The surface this nanobody covered on its target, a peptidyl-tRNA hydrolase from ecological metagenomes, was a largely hydrophobic patch of helices with acidic residues at its edge. Every structure and binding call below came from computation, and none from experiment.

Target: MTNIGPGKTGVVESDTSPVLYILMRTDLASMNAGKGHAQASHASNAFWKHVSDKYLNHSADVDVLFGEEIEDLVNQWRFETPQGFGTVLVLGVNEIEMRTAVDVADKVGYVSGVVHDPTYPLVDGDFCHFIPLDTCGYIFGDKNDPLLGAVVGNFNLHP

Starting nanobody: EVQLVESGGGLVQPGGSLRLSCAASGFTISDYSMAWFRQAPGKEREFVAESLFDDLTIYGASVVGRFTMSRDDSKNTVYLQMNSLRAEDTAVYYCAARLGYNLLGGYDYWGQGTLVTVSS

Folding the sequences together gives this model.
């Protein structure tokens, strides 16, 4: 079933399937389920800020690569639900996998980035330290694009 | 007239190697993202590899570590070096091209394909 958003003209054709991949680190012993949920929320927020700042409503910004195609795909994604989000898949990665996949995605032209938490909590005995840490990444694109599939295709769903 | 012409297919034993070529005419490959796909009988077309304009090459999971894609802009040609071939690699191999700055679209040009058969 094609998910075409209500009232939005110019949505992408029915054979596109927008997806937000979140690349969650599994190599951090400190990352419990609660912290993972918080970091995924940061990734979703970082994605939306990225899209809003660069791609949406940028008729005056002539140098945005793939701007119109990305805006159409983002609109299809956010109109999948009344609350403005579409399909999200969380994948388990180590640090090198996360950085490599995001770097590749950025070079290809996907909406992507690494989430930097400046105050990530790390418990050491009776003390809690707040350290800056790159905790997860995000990559947005068309799930039916074989190239996106190749960029993320070796990663499993996060447990 | 734009053309992509694949060559180098043939019969090879398991564990063997082949090198495929794709010669482009009617456009300059330096402006394009070049890709290899394959299609086995009765199966959907499968992504094999794509060479992007900044020396980045992306491989499908089934071929990574065994296949190497390269380009020679002076000959307007891309290559696929296929090593450690398996029966599952038997397919018609297609060359494809799309503009590098429009990666969210489909592929603009396709070749006619070259048959690779891996059999003892």
């Amino acid at each position: 079933m094609t998910n075409i958003g209500p009232g939005k003209t110019g949505v992408v054709e029915s054979d596109t399937s927008p997806v937000l991949y979140i690349l969650m680190r599994t190599d951090l012993a400190s990352m419990n389920a609660g912290k993972g949920h918080a970091q995924a929320s940061h990734a979703s927020n970082a994605f939306w800020k990225h899209v809003s700042d660069k791609y949406l409503n940028h008729s005056a910004d002539v140098d945005v690569l793939f701007g119109e195609e990305i805006e159409d795909l983002v609109n299809q994604w956010r109109f999948e639900t009344p609350q403005g989000f579409g399909t999200v898949l969380v994948l388990g990665v180590n640090e090198i996998e996360m950085r490599t996949a995001v770097d590749v995605a950025d070079k290809v032209g996907y909406v992507s980035g690494v989430v930097h938490d400046p105050t990530y909590p790390l418990v050491d005995g009776d003390f809690c330290h707040f350290i800056p840490l790159d905790t997860c990444g995000y990559i947005f694109g068309d799930k039916n694009d074989p190239l996106l599939g190749a960029v993320v295709g070796n990663f499993n769903l996060h447990p | 007239e734009v053309q992509l012409v694949e060559s180098g297919g043939g019969l090879v034993q398991p564990g063997g190697s082949l090198r495929l070529s794709c010669a482009a005419s009617g456009f300059t490959i330096s402006d394009y993202s070049m890709a290899w796909f394959r299609q086995a009988p009765g199966k959907e077309r499968e992504f094999v590899a794509e060479s992007l304009f900044d020396d980045l090459t992306i491989y499908g999971a089934s071929v990574v570590g065994r296949f190497t894609m390269s380009r020679d802009d002076s000959k307007n040609t891309v290559y696929l070096q296929m090593n450690s071939l398996r029966a599952e690699d038997t397919a018609v191999y297609y060359c494809a091209a799309r503009l590098g700055y429009n990666l969210l679209g489909g592929y603009d040009y396709w070749g006619q394909g070259t048959l690779v058969t891996v059999s003892s």

Numbering runs sequentially along each chain, without an antibody scheme. At the start, the binder's framework residues Phe37 and Phe47 rested on target Pro146, while CDR2 covered target Val104, Val108, Leu147 and Ala150. From CDR3, Arg98 formed a salt bridge with target Asp145, and Tyr101 and Leu104 reached target Phe66 and Glu69, respectively. Each trial was compared with the baseline, the best design up to that point.

## Trial 1: CDR2 and CDR3

The pair p.Glu50Asp + p.Leu103Phe was predicted to be deleterious. Binder Glu50 had lain against target Leu147, and Leu103 had only grazed target Asp145. The variant could not be placed reliably, so either the shorter acid or the bulkier ring may have been responsible. The starting design remained the baseline.

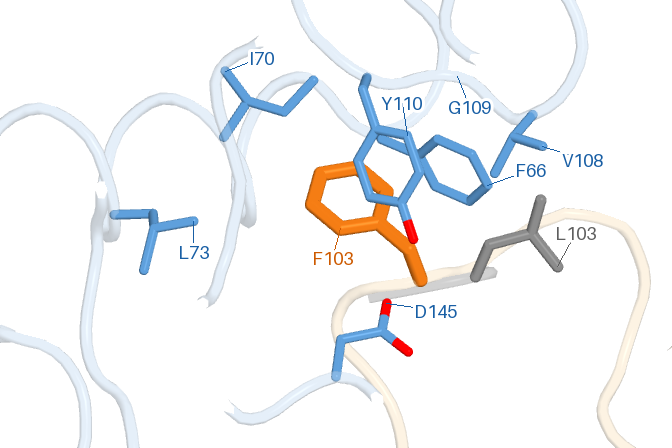
Close-up of p.Leu103Phe laid onto the earlier pose near target Phe66, Tyr110 and Asp145, with the old side chain gray, the new one orange and target residues blue. In every panel, a dashed line is a polar contact in that particular model; the text counts only contacts that most of the models share.

## Trial 2: CDR3

On its own, p.Leu104Thr was predicted to boost binding, and it entered the baseline. The leucine had pressed against target Glu69, whereas the threonine lightly touched target Thr16 and Asp142. The pose shifted, and binder Tyr107 gained a contact with target Pro146. A small, uncharged polar residue may have suited these acidic surroundings better, though the gain could also have come from the repositioning.

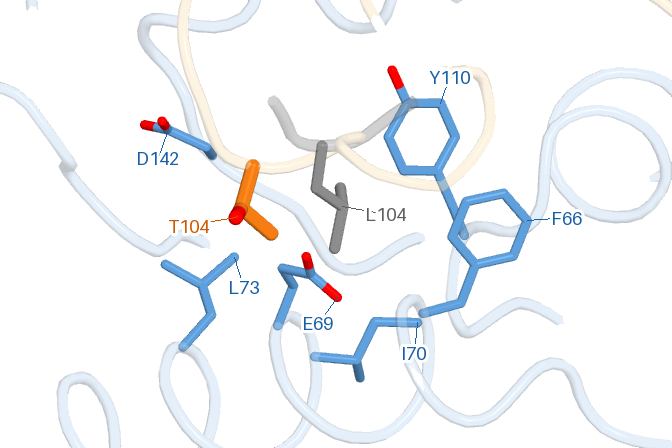
Close-up of p.Leu104Thr with target Glu69, Ile70, Leu73 and Asp142.

## Trial 3: CDR2 and CDR3

With p.Tyr59Phe + p.Arg98Ile, binding was predicted to diminish sharply, and both were dropped. Binder Tyr59 had merely brushed target Ala150, but Arg98 had supplied the salt bridge to target Asp145. No dependable pose emerged. Isoleucine cannot pair with a carboxylate, which made it the likelier cause, although the mutations were not separated.

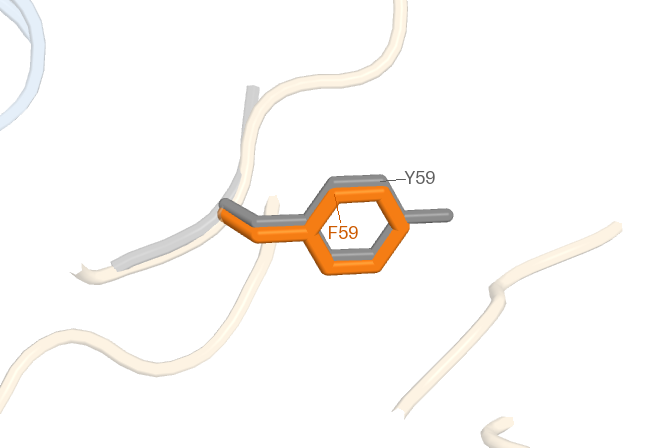
Close-up of p.Tyr59Phe laid onto the earlier pose, with no target residue near enough to draw.

## Trial 4: CDR3

Combining p.Asn102Glu + p.Thr104Asp was predicted to destabilize the complex severely. Binder Asn102 had skimmed target Phe66 and Glu69, and Thr104 had sat near target Asp142. The variant had no trustworthy pose and was set aside. Adding negative charges beside the target's own carboxylates plausibly caused repulsion.

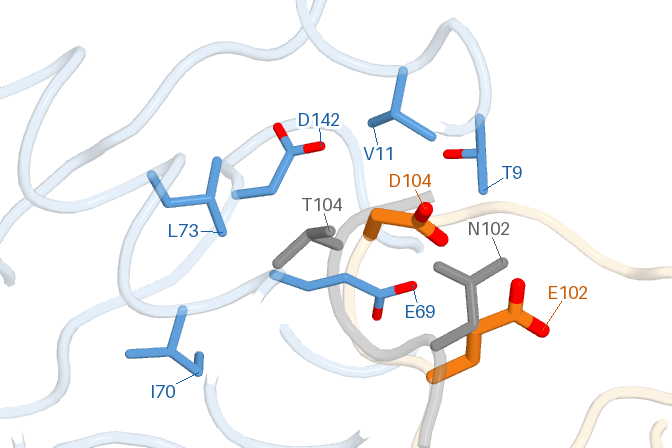
Close-up of p.Asn102Glu + p.Thr104Asp with target Glu69, Ile70 and Asp142.

## Trial 5: CDR3

The mutations p.Tyr101Leu + p.Asn102Arg were predicted to be beneficial, and both were carried forward. Binder Tyr101 had leaned on target Leu65 and Phe66, while its replacement only grazed target Asp63, Phe66 and Glu69. In a shifted pose, Arg102 lay against Glu69 more firmly than the asparagine had. A positive charge may have suited this acidic edge, but no salt bridge was seen, and neither mutation could be credited alone.

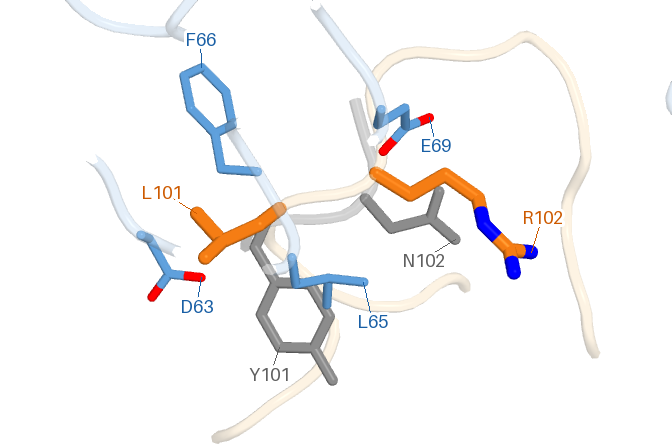
Close-up of p.Tyr101Leu + p.Asn102Arg with target Asp63, Leu65, Phe66 and Glu69.

## Trial 6: CDR2 and CDR3

A large loss of binding was predicted for p.Ile58Met + p.Thr104Asn, so the baseline stood. Binder Ile58 had contacted target Val108 and Leu147, and Thr104 by now hydrogen-bonded to target Glu69, including through backbone. The variant's placement was uncertain. Flexible methionine may have fitted the hydrophobic patch poorly, or asparagine may have disturbed the hydrogen-bond geometry.

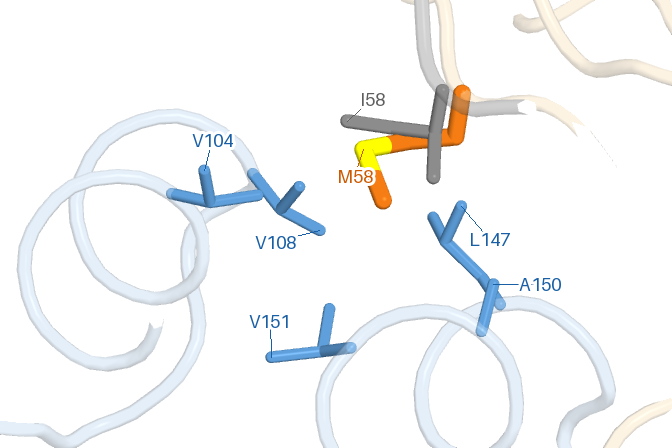
Close-up of p.Ile58Met with target Val104, Val108, Leu147 and Ala150.

## Trial 7: CDR2

Together, p.Leu56Thr + p.Ile58Leu were predicted to be strongly deleterious and were discarded. Binder Leu56 had rested on target Lys107 and Val108, next to Ile58 on target Val108 and Leu147. No convincing pose remained. Threonine offers less hydrophobic surface, and leucine branches farther from the backbone than isoleucine, so either could have spoiled the fit.

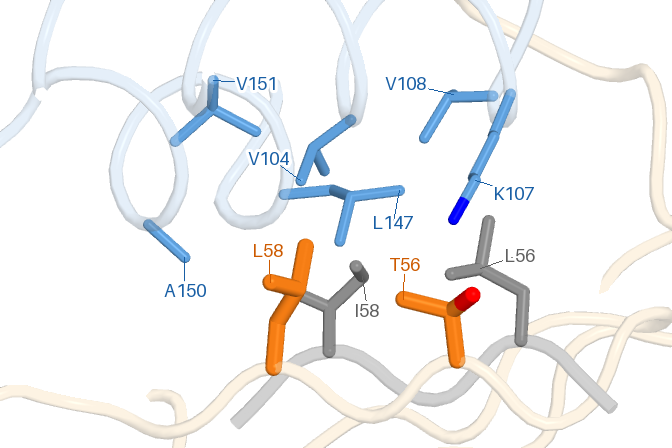
Close-up of p.Leu56Thr + p.Ile58Leu with target Lys107, Val108 and Leu147.

## Trial 8: CDR3

The pair p.Arg98Thr + p.Leu101Val was predicted to diminish binding greatly, and neither was kept. Binder Leu101 had made only glancing contacts with target Asp63, Phe66 and Glu69, whereas Arg98 had held the salt bridge to target Asp145. As in trial 3, replacing the arginine coincided with losing a reliable pose. That pointed to the charge pair, again without isolating it.

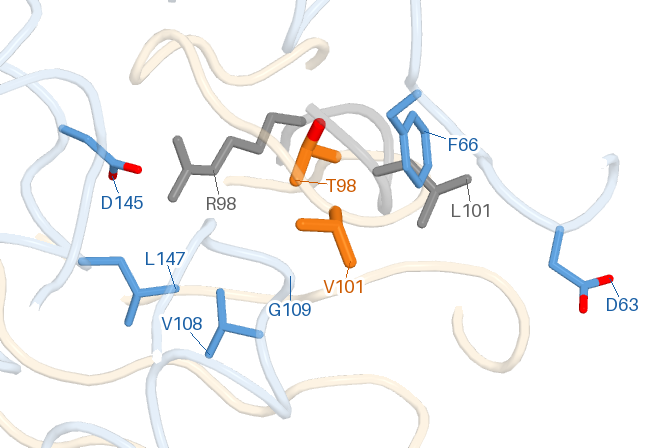
Close-up of p.Arg98Thr + p.Leu101Val with target Asp63, Phe66 and Asp145.

## Trial 9: CDR2

The single mutation p.Leu56Arg was predicted to destabilize the complex markedly and was rejected. The binder's leucine had covered target Lys107 and Val108, and with arginine no pose could be trusted. Replacing a compact hydrocarbon with a long cation probably sacrificed that fit while placing like charges together.

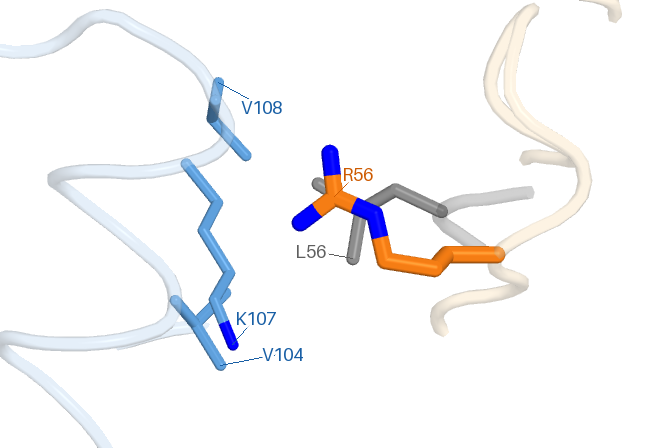
Close-up of p.Leu56Arg with target Val104, Lys107 and Val108.

## Trial 10: CDR2

For p.Leu52Asn the prediction was neutral, and the baseline stayed. Binder Leu52 had sat against target Val108, while asparagine just reached target Lys107. Binder Phe47 also lost its contact with target Leu147. The contacts did not explain why these losses cost so little, but leucine appeared dispensable here.

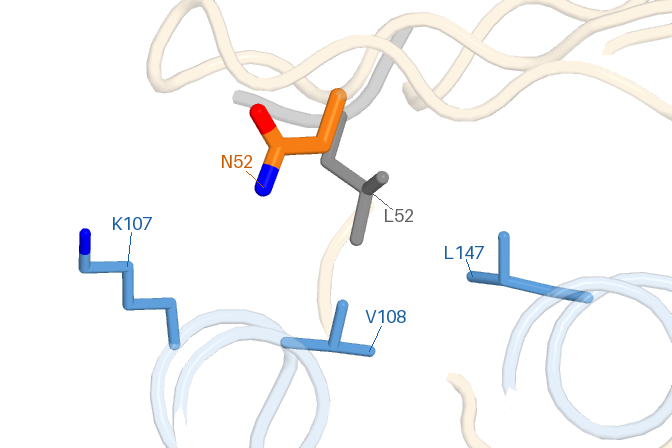
Close-up of p.Leu52Asn with target Lys107, Val108 and Leu147.

## Trial 11: CDR3

Binding was predicted to diminish with p.Leu99Arg + p.Leu103Pro, which were not retained. Binder position 99 had no lasting target contact in either form. Leu103 had touched target Phe66, Gly109 and Tyr110 and made a backbone hydrogen bond to target Glu69, whereas proline met only Phe66 and Ile70. The pose moved, separating binder Phe47 from target Leu147 and binder Leu56 from target Val108. Proline, which is rigid and lacks a backbone NH, may have reshaped the loop, though Arg99 could have contributed.

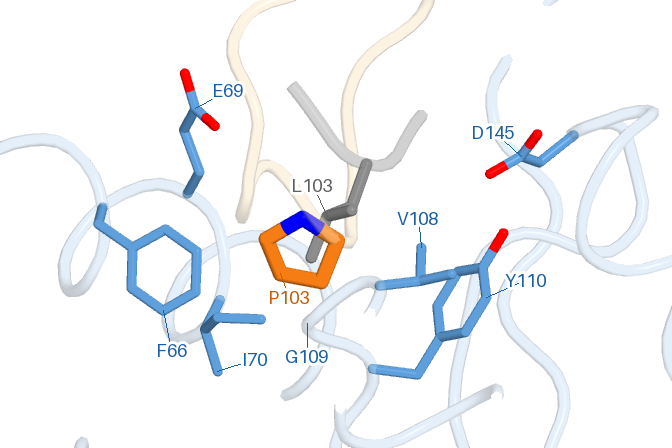
Close-up of p.Leu103Pro with target Phe66, Glu69, Ile70 and Tyr110.

## Trial 12: CDR2

By itself, p.Leu56Trp was predicted to be highly deleterious, leaving the baseline unchanged. The binder's leucine had fitted against target Lys107 and Val108, but the tryptophan variant found no credible pose. Alongside the threonine and arginine results, this suggested that the site needed leucine's size and shape as well as its hydrophobicity.

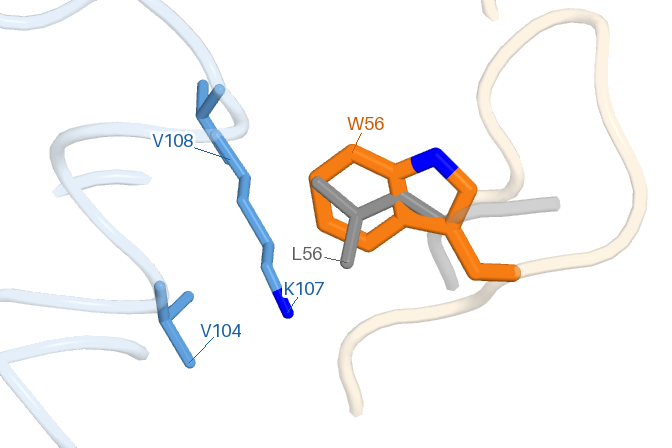
Close-up of p.Leu56Trp with target Val104, Lys107 and Val108.

## Trial 13: CDR2 and CDR3

Substantial destabilization was predicted for p.Leu52Tyr + p.Tyr109Leu, and both were abandoned. Binder Tyr52 kept the contact with target Val108 and added Leu147, while binder Leu109 reached target Thr9, where the tyrosine had made no stable contact. However, binder Leu56 came away from Val108. The larger ring at position 52 may have crowded its neighbor, though the mutation at 109 could share the blame.

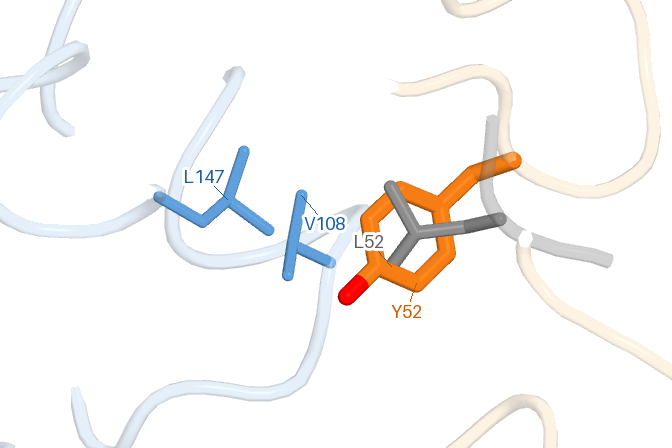
Close-up of p.Leu52Tyr with target Val108 and Leu147.

## Trial 14: CDR2

The combination p.Phe53Ser + p.Ile58Val was predicted to stabilize the complex and became the baseline. Binder position 53 had no persistent target contact before or after. Val58 retained target Leu147 but gave up the isoleucine's contact with target Val108. The contacts offered no clear reason for the gain, which could have come from either mutation.

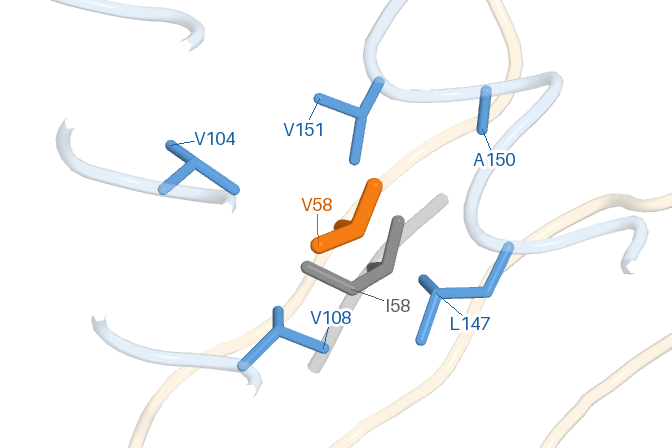
Close-up of p.Ile58Val with target Val108, Leu147 and Ala150.

## Trial 15: CDR3

The change p.Leu103Val was predicted to leave binding essentially unchanged and was not adopted. In this baseline, binder Leu103 lay on target Gly109 and Tyr110. Valine kept Tyr110 and exchanged Gly109 for Phe66, so either aliphatic side chain seemed adequate beside these aromatic residues.

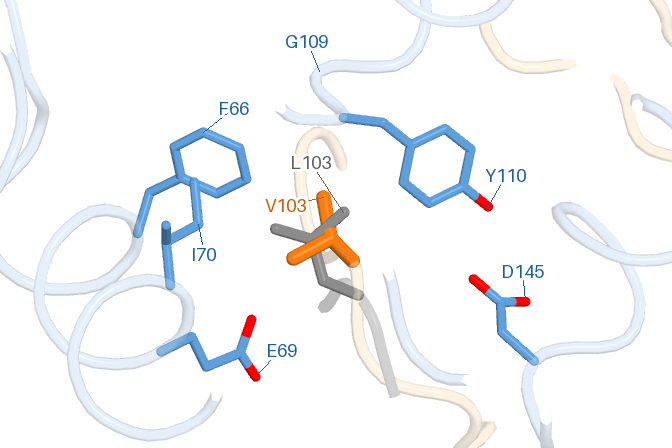
Close-up of p.Leu103Val with target Phe66, Gly109 and Tyr110.

## Trial 16: CDR2

Tried alone, p.Leu52Tyr was predicted to diminish binding, so leucine stayed. Both binder side chains contacted target Val108 and Leu147, but the pose shifted with tyrosine. Since asparagine had been tolerated, excess bulk seemed a better explanation than added polarity.

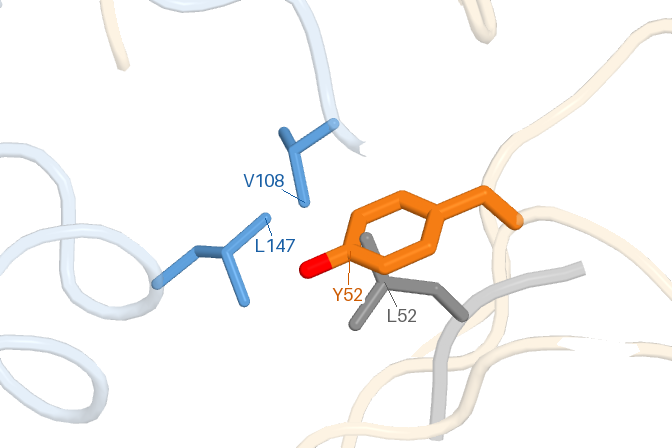
Close-up of p.Leu52Tyr beside target Val108 and Leu147.

## Trial 17: CDR2 and CDR3

The pair p.Val58Ile + p.Leu101Trp was predicted to be neutral, and the baseline held. Binder Ile58 regained target Val108 alongside Leu147. Trp101 spread across target Leu65, Phe66 and Glu69, where leucine had only brushed Glu69. The extra contact brought no net benefit, although opposing effects of the mutations could not be excluded.

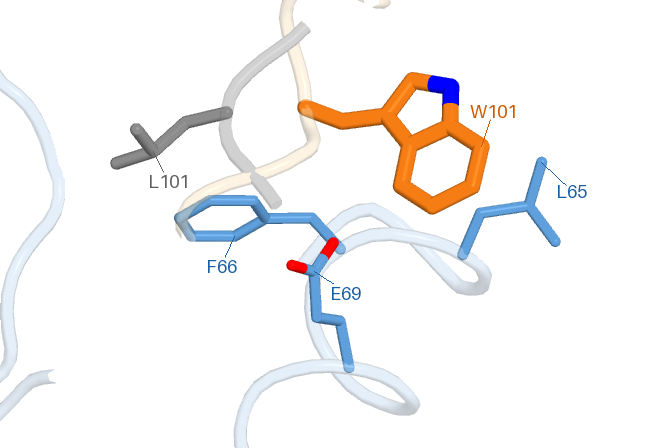
Close-up of p.Leu101Trp with target Leu65, Phe66 and Glu69, the old binder laid onto the new pose.

## The best design

The best design came from trial 14 and carried p.Phe53Ser + p.Ile58Val + p.Tyr101Leu + p.Asn102Arg + p.Leu104Thr. It was predicted to bind far better than the start, with moderate confidence in the modelled interface.

Final nanobody: EVQLVESGGGLVQPGGSLRLSCAASGFTISDYSMAWFRQAPGKEREFVAESLSDDLTVYGASVVGRFTMSRDDSKNTVYLQMNSLRAEDTAVYYCAARLGLRLTGGYDYWGQGTLVTVSS

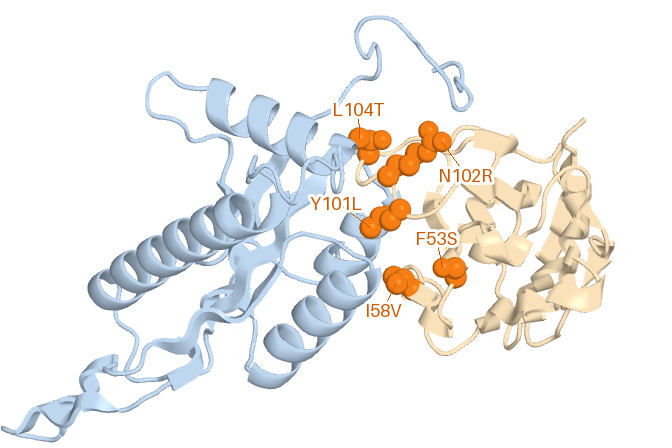
The whole final complex, with the target pale blue, the binder pale orange and the side chains that differ from the start as orange spheres.

## What this target wants

On the hydrophobic patch, the predictions favored closely fitting side chains. Binder Phe37, Phe47 and Tyr107 covered target Pro146, and Phe47 and Glu50 met target Leu147, though none was tested alone. The clearest preference was for binder Leu56 against target Lys107 and Val108. Position 58 appeared to suit a beta-branched valine or isoleucine over target Leu147, and position 52 accepted leucine or asparagine.

At the acidic edge, the predictions favored keeping binder Arg98 paired with target Asp145 and placing Arg102 beside target Glu69, although both inferences rested on paired mutations. They also favored threonine over leucine at binder position 104, and leucine or valine at 103 against target Tyr110. Position 101 seemed more permissive.

The predictions argued against arginine or tryptophan at binder position 56 and tyrosine at 52. Less certainly, they disfavored acids at 102 and 104, proline at 103 and any loss of Arg98. Larger side chains that simply touched more of the target were not enough to improve predicted binding.